# Side-chain substitutions in a nanobody against a thioredoxin domain

The starting design is a nanobody (VHH) that sits across the loops and strands of a thioredoxin domain-containing protein from Candidatus Kryptonia, reaching a neighbouring helix. Every structure and binding effect described here is computed, not measured.

Target: MKIQFLYFSDCPNHKKARENLLEAIEKARIKDYHIEEIEIKTEEEALKYKFPGSPTIRVNGVDVDPSYMDSGNYGMTCRIYKINGQFYGAPTVEMIKEALEDASFYEGIKEVGGCC

Starting nanobody: QVQLVETGGGLVQAGGSLRLSCAASGRTSRIETMAWFRQAPGTEREFVALILYNGATDYADSVKGRFVISRDNDKNMAYLQMNSLKSEDTAIYYCGANPLRGNYDEDTGEVKFYWGQGTQVTVSS

Co-folded model of the target and the binder:
Amino acid sequence: MKIQFLYFSDCPNHKKARENLLEAIEKARIKDYHIEEIEIKTEEEALKYKFPGSPTIRVNGVDVDPSYMDSGNYGMTCRIYKINGQFYGAPTVEMIKEALEDASFYEGIKEVGGCC
Amino acid sequence: QVQLVETGGGLVQAGGSLRLSCAASGRTSRIETMAWFRQAPGTEREFVALILYNGATDYADSVKGRFVISRDNDKNMAYLQMNSLKSEDTAIYYCGANPLRGNYDEDTGEVKFYWGQGTQVTVSS
Repeated sequence: MKIQFLYFSDCPNHKKARENLLEAIEKARIKDYHIEEIEIKTEEEALKYKFPGSPTIRVNGVDVDPSYMDSGNYGMTCRIYKINGQFYGAPTVEMIKEALEDASFYEGIKEVGGCC
Repeated sequence: QVQLVETGGGLVQAGGSLRLSCAASGRTSRIETMAWFRQAPGTEREFVALILYNGATDYADSVKGRFVISRDNDKNMAYLQMNSLKSEDTAIYYCGANPLRGNYDEDTGEVKFYWGQGTQVTVSS
């Protein structure tokens, strides 16, 4: 399982997001994973990584926010997560945990010869 | 910190249009998020629209297709173009903002907006 953690240092929420990611990994009982941490330092890098704002977490290339739609709005900016009518500066433990569980389920299907 | 002043409220007939403006002033960092919320008497404050520094937007379902949020980053202004107004849109409209190094709840990560005083919008039937 490949996890990408992308952030822009001027946004303060990457610390909270890192804590939430580690807690979600533990709660989802993920054993075999790799975290690639990527600091976005330029607008060119933001475009290269299709970075919509800080922090961003991807599991096997898929954003952890199930409502995320790539609109082409990339940049060195702070990201807002809308969850149950409330606004957060980082993905929650539960959001990340569900994405990890979905990725684990998908990997299990591929290993059994692509059933379904 | 961040001070916000809303303008453009008033009385308008149903089906009409109104444009709200929000001027932000601050000293420490650029304004990342600008948002509009509204509150009718006897209700909770509800989300209307937001816009990020990079121009990305989000809207409440109740206003999608009728309201357009925009911003002028050079002037620290946000605008809410309200079209096809309904009596249900009657409320006090509040501008909210969160600067680049803004405030978030330490436990939940929830955004702590700075708020303006509000501007009244009244839609007559």

Numbering runs sequentially along each chain, with no antibody scheme. CDR1 and CDR2 meet the target between N73 and K82, while CDR3 lies along target Q86 to G89 and extends to D10, P12, N13 and K16. The binder's F37, F47, L50 and V111 surround target F87.

All substitutions are in the binder. Each variant is compared with its parent, the best design so far.

## E32H and E110V

E32 in CDR1 hydrogen-bonds to target T77 and the C78 backbone, and E110 in CDR3 rests against target Q86 and Y88. Do these substitutions reduce binding?

Yes, predicted binding falls sharply, and no reliable pose emerges. Histidine may fail to reproduce glutamate's hydrogen bonds, but valine could also be responsible.

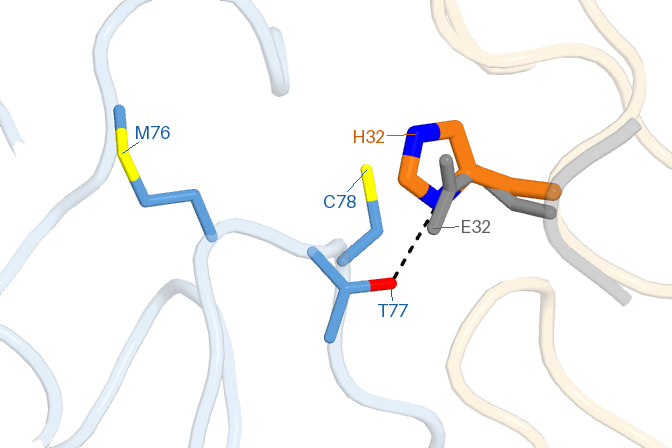
E32H beside target M76, T77 and C78, with the old side chain gray, the new one orange and target residues blue. The close-ups each come from a single predicted structure, whose polar contacts are dashed; the discussion ignores those that don't recur across predictions.

## T108D and V111N

In CDR3, T108 grazes target Y88, while V111 packs against target F87 and Y88 and pairs backbones with F87. What happens to target engagement?

It is probably much weaker, with the binder's placement uncertain. A polar amide may suit this aromatic surface poorly, though the new aspartate could contribute.

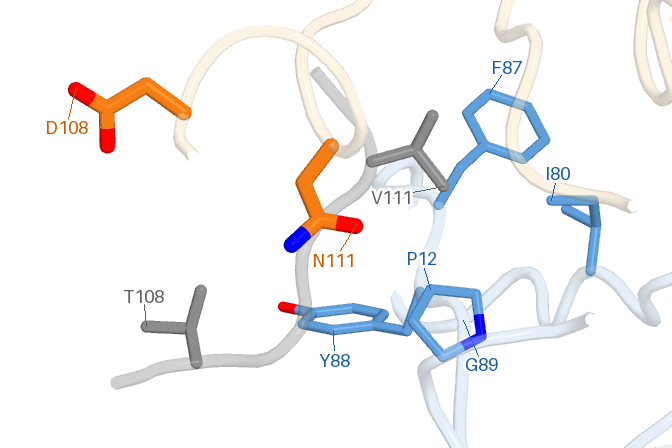
T108D and V111N, laid onto the parent's pose, near target F87 and Y88.

## G109M and E110K

G109 in CDR3 makes a backbone hydrogen bond with target G89, and E110 lies against target Q86 and Y88. Does this pair damage the interface?

No, it likely benefits binding, and the variant becomes the parent. M109 keeps the backbone bond and adds packing against target N13, K16 and A90. K110 retains the old packing and hydrogen-bonds to Q86. These gains plausibly outweigh the loss of binder Y104's contact with target P12 and binder D107's bond to target K16.

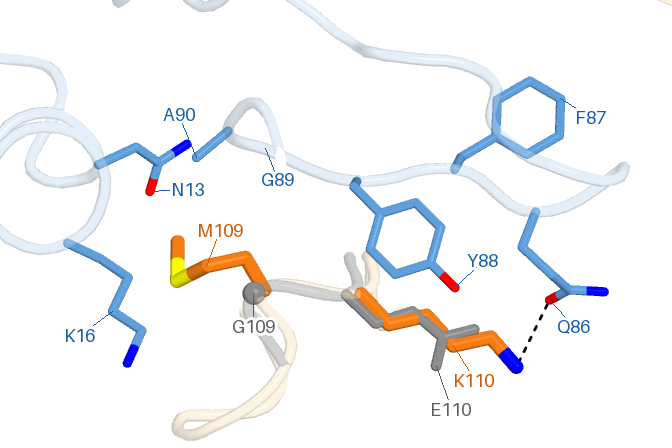
G109M and E110K among target N13, K16, Q86, Y88 and A90.

## L50M

L50 in CDR2 packs against target F87. Does methionine reduce binding?

Yes, in the prediction, so leucine stays. M50 touches both target I80 and F87, so the contacts alone do not explain the decline. Holding a more flexible side chain in place may carry a cost.

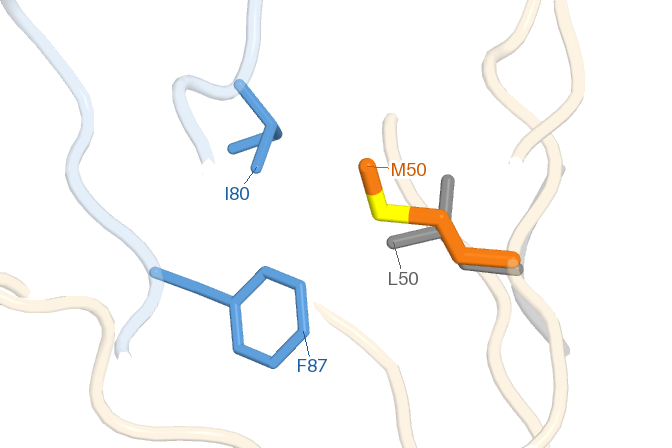
L50M beside target I80 and F87.

## D107S

D107 in CDR3 only brushes target K16. What would you predict for serine?

Engagement probably does not change, and the parent stays. S107 is equally peripheral, suggesting that the negative charge contributes little.

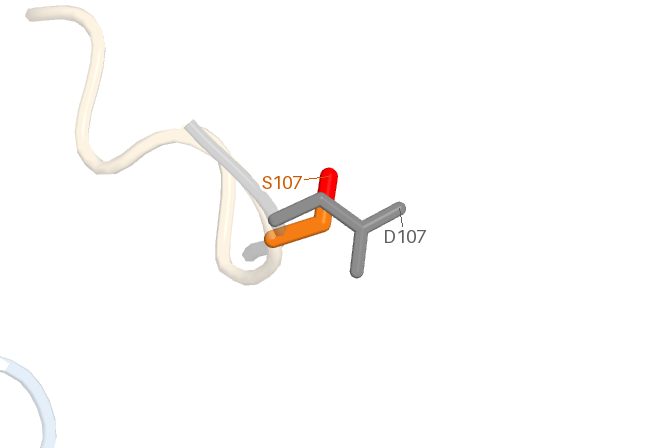
D107S, with no target residue close enough to draw.

## K110I and V111N

K110 hydrogen-bonds to target Q86 and lies against Y88, while V111 packs against target F87 and Y88. Does this pair harm the interface?

Yes, binding likely suffers badly, and no dependable pose is found. Both variants containing V111N fare this way, which casts suspicion on losing the hydrophobic valine, although neither isolates it.

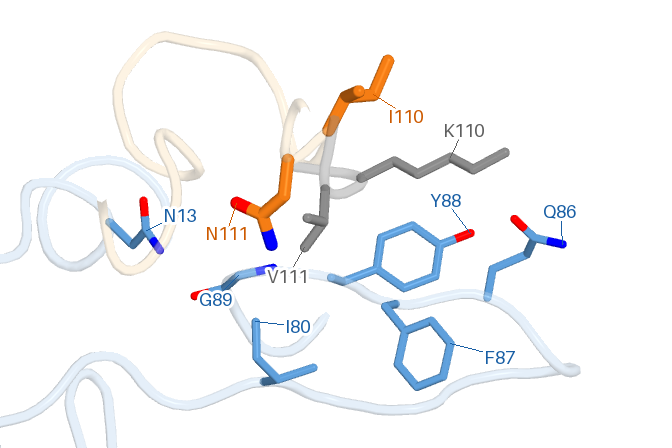
K110I and V111N, laid onto the parent's pose, near target Q86, F87 and Y88.

## F113N

F113 in CDR3 makes only glancing contact with target F87. Does asparagine weaken binding?

Yes, the predicted loss is large, and the binder has no convincing placement. So small a contact does not explain this. The ring may instead support CDR3's shape.

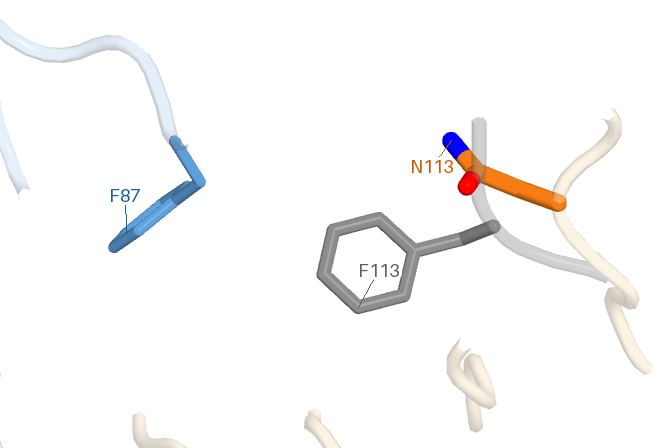
F113N, laid onto the parent's pose, near target F87.

## L50W and Y104G

L50 meets target F87. Y104 in CDR3 hydrogen-bonds to target N13 and packs against N13 and G89. How does engagement respond?

It is probably far weaker, without a trustworthy pose. Tryptophan may crowd F87, and glycine removes tyrosine's contacts while loosening the loop. Either could account for the result.

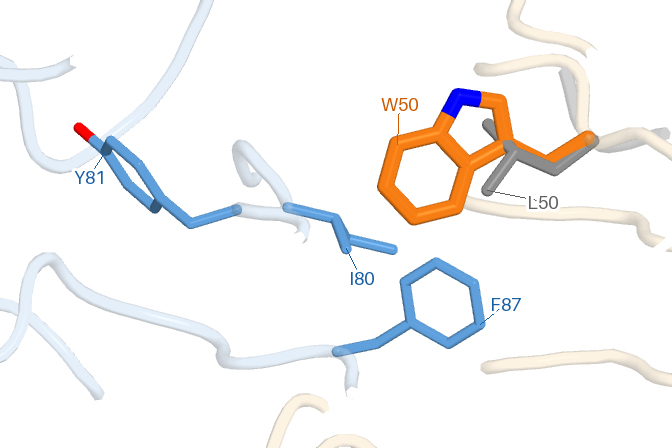
L50W beside target I80, Y81 and F87.

## Y53D

Y53 in CDR2 skims target T77. Does aspartate damage the interface?

Yes, binding likely suffers greatly. D53 gains a hydrogen bond to T77, but binder L52 loses target I80 and binder N54 loses a bond to the target's P52 backbone. Tyrosine may help position its neighbours.

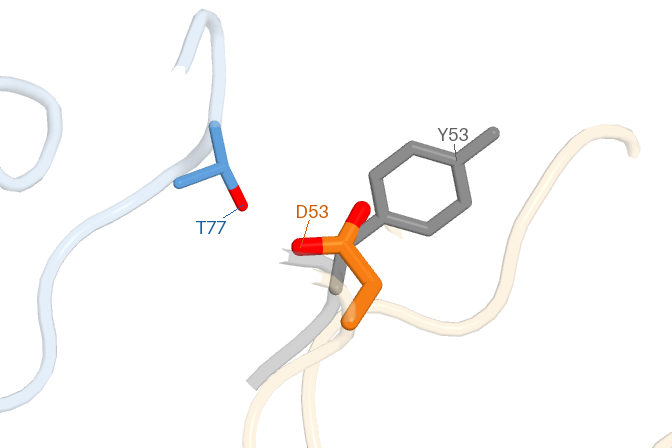
Y53D beside target T77.

## L50F and L52Q

These CDR2 leucines pack against target F87 and I80, respectively. Does replacing both reduce binding?

No, predicted binding holds, and the parent is kept. F50 still meets F87, while Q52 touches I80 and hydrogen-bonds to the target's C78 backbone. That bond may merely repay the cost of taking an amide out of water.

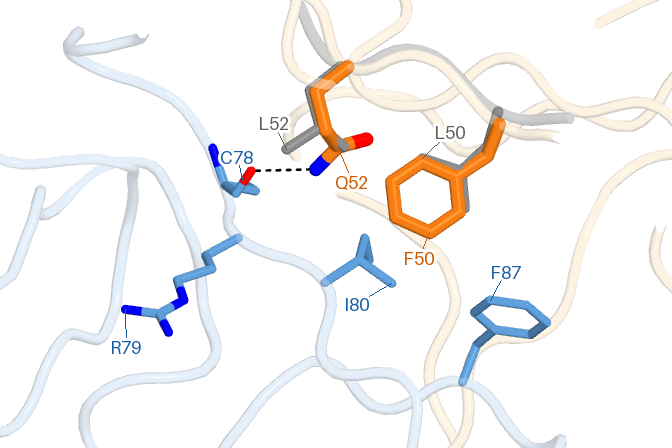
L50F and L52Q near target C78, I80 and F87.

## L52T

L52 rests on target I80. What do you expect from threonine?

Engagement is probably stronger, and this variant becomes the parent. T52 has no persistent target contact, and binder N54 loses its bond to target P52, so the contacts do not explain the gain. A smaller, beta-branched residue may suit CDR2's conformation.

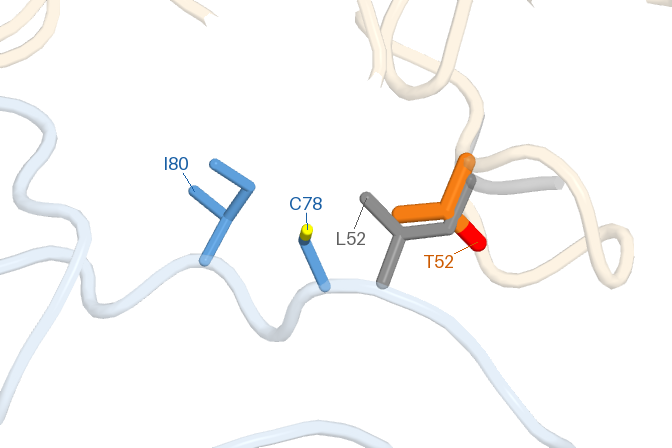
L52T near target C78 and I80.

## N54Y

N54 in CDR2 hydrogen-bonds with target N73 and packs against N73 and T77. Does tyrosine hurt the interface?

No, binding likely holds, and the parent is unchanged. Y54 hydrogen-bonds to target E43 and packs against E43, Y74, G75 and T77. The new contacts appear to offset those lost at N73.

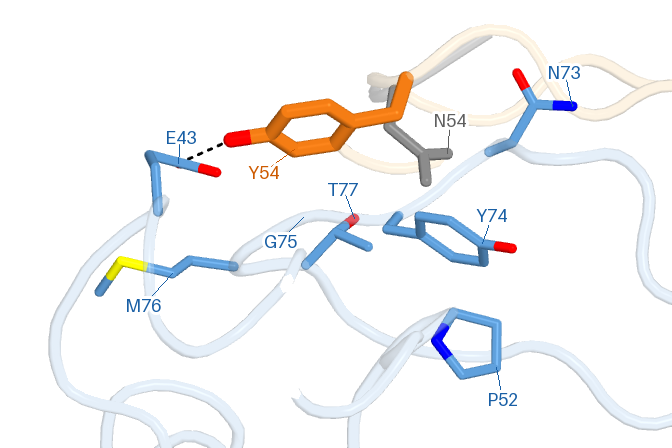
N54Y among target E43, N73, Y74, G75 and T77.

## N54G and D107E

N54 contacts target N73 and T77, whereas D107 hardly reaches target K16. Do these substitutions reduce binding?

Yes, the prediction is weaker. G54 retains only faint contact, binder A56 loses target N73, and E107 remains marginal. Since serine is tolerated at 107, glycine is the likelier cause, giving up contacts without replacing them.

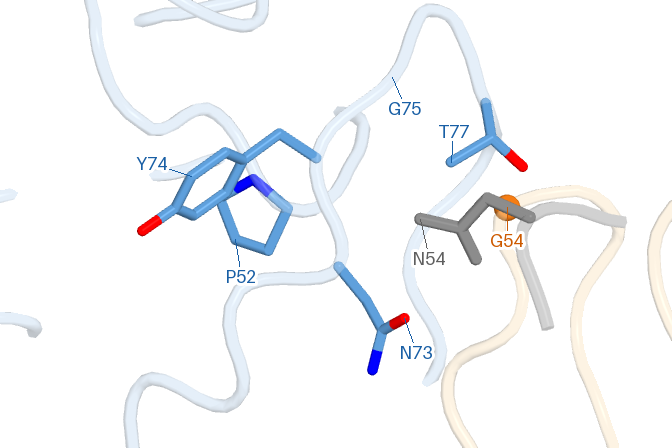
N54G near target N73, G75 and T77.

## Y53F and L100V

Y53 lightly touches target T77, and L100 in CDR3 packs against target D10. What is the consequence for engagement?

It is probably much weaker. F53 remains peripheral, V100 contacts target C78 instead of D10, and binder R101 loses its salt bridge to D10. The shorter valine may shift CDR3, but the missing tyrosine hydroxyl could also matter.

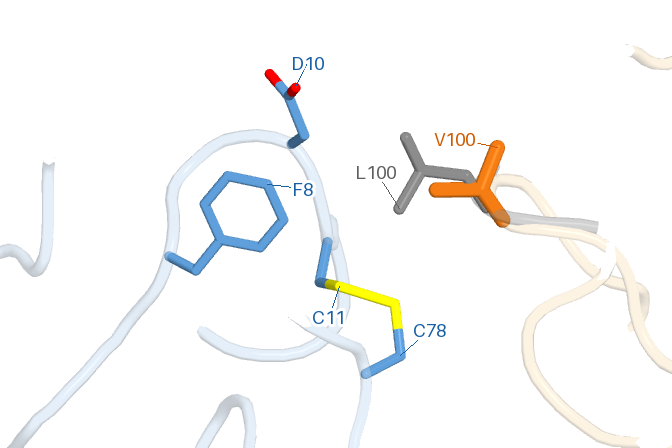
L100V near target F8, D10, C11 and C78.

## T33L and R101D

T33 in CDR1 packs against target I80, and R101 in CDR3 forms a salt bridge with target D10. Does this pair impair the interface?

No, it likely benefits binding, giving a new parent. L33 stays on I80, while D101 gives up the salt bridge and just grazes target P12. Binder E32 gains packing on target T77 and binder L100 on target C11, although binder N54 and A56 lose some contact with target N73. Leucine may match the hydrophobic I80 better, but neither substitution is isolated.

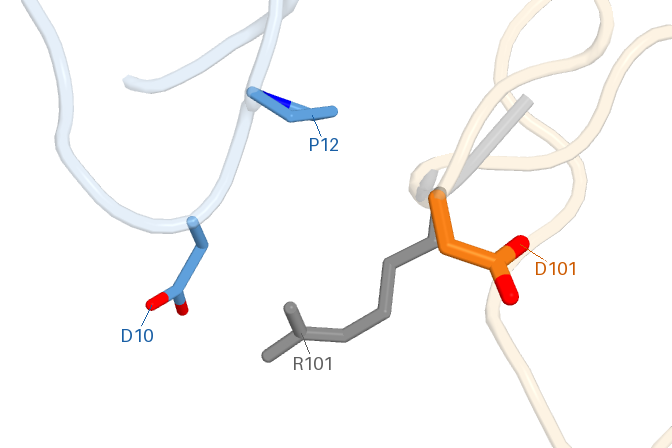
R101D near target D10 and P12.

## L33T and M109G

L33 packs against target I80. M109 touches target N13, K16 and A90 and pairs backbones with G89. Does restoring the starting residues reduce binding?

Yes, predicted binding drops, so the parent stays. T33 still meets I80, and G109 keeps only its backbone bond. Binder D107 regains its bond to target K16, but binder D58 loses packing on target K82 and binder L100 on target C11. Reduced hydrophobic packing is a plausible cause.

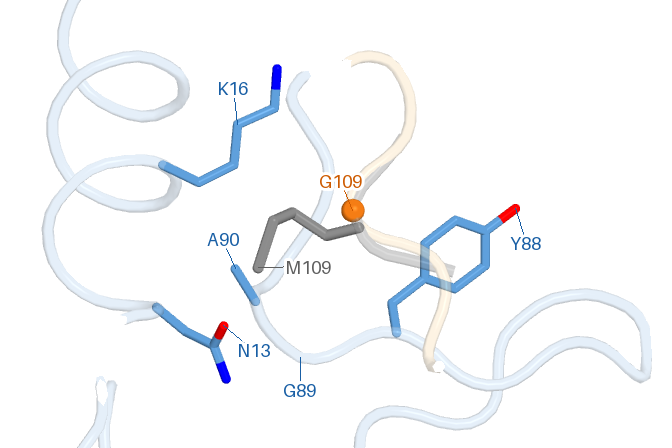
M109G near target N13, K16, G89 and A90.

## The best design

The best design carries T33L, L52T, R101D, G109M and E110K. Its interface is confidently modelled, and its predicted binding is far better than that of the start.

Final nanobody: QVQLVETGGGLVQAGGSLRLSCAASGRTSRIELMAWFRQAPGTEREFVALITYNGATDYADSVKGRFVISRDNDKNMAYLQMNSLKSEDTAIYYCGANPLDGNYDEDTMKVKFYWGQGTQVTVSS

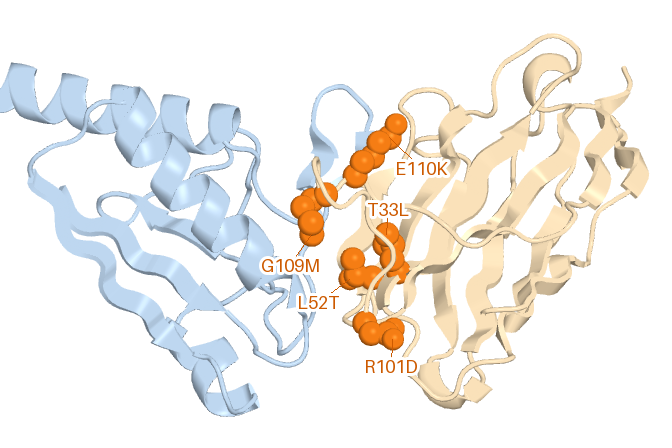
The final complex, with the target pale blue, the binder pale orange and side chains differing from the start as orange spheres.

## What the predictions favor

The predictions favor hydrophobic side chains around target F87 and I80, supplied by binder F47, L50, V111 and L33. Binder 109 and 111 pair backbones with target G89 and F87. Alongside them, the best design uses methionine at 109 to reach target N13, K16 and A90, and a long polar lysine at 110 for target Q86 and Y88.

It also keeps binder R30 and E32 hydrogen-bonded to the target's M76 to C78 loop, D58 paired with target K82, Y104 against target N13, and L100 against target D10 and C11. Threonine is favored at binder 52, and asparagine or tyrosine serves at 54. Neither the negative charge at binder 107 nor the salt bridge to target D10 appears essential.

Avoid L50M, Y53D and F113N, each of which lowers predicted binding alone. Treat E32H, L50W, N54G, L100V, Y104G and V111N with caution, although they appear only in pairs. Before trading an aromatic residue for a small polar one, consider whether it supports a loop, even when it scarcely meets the target.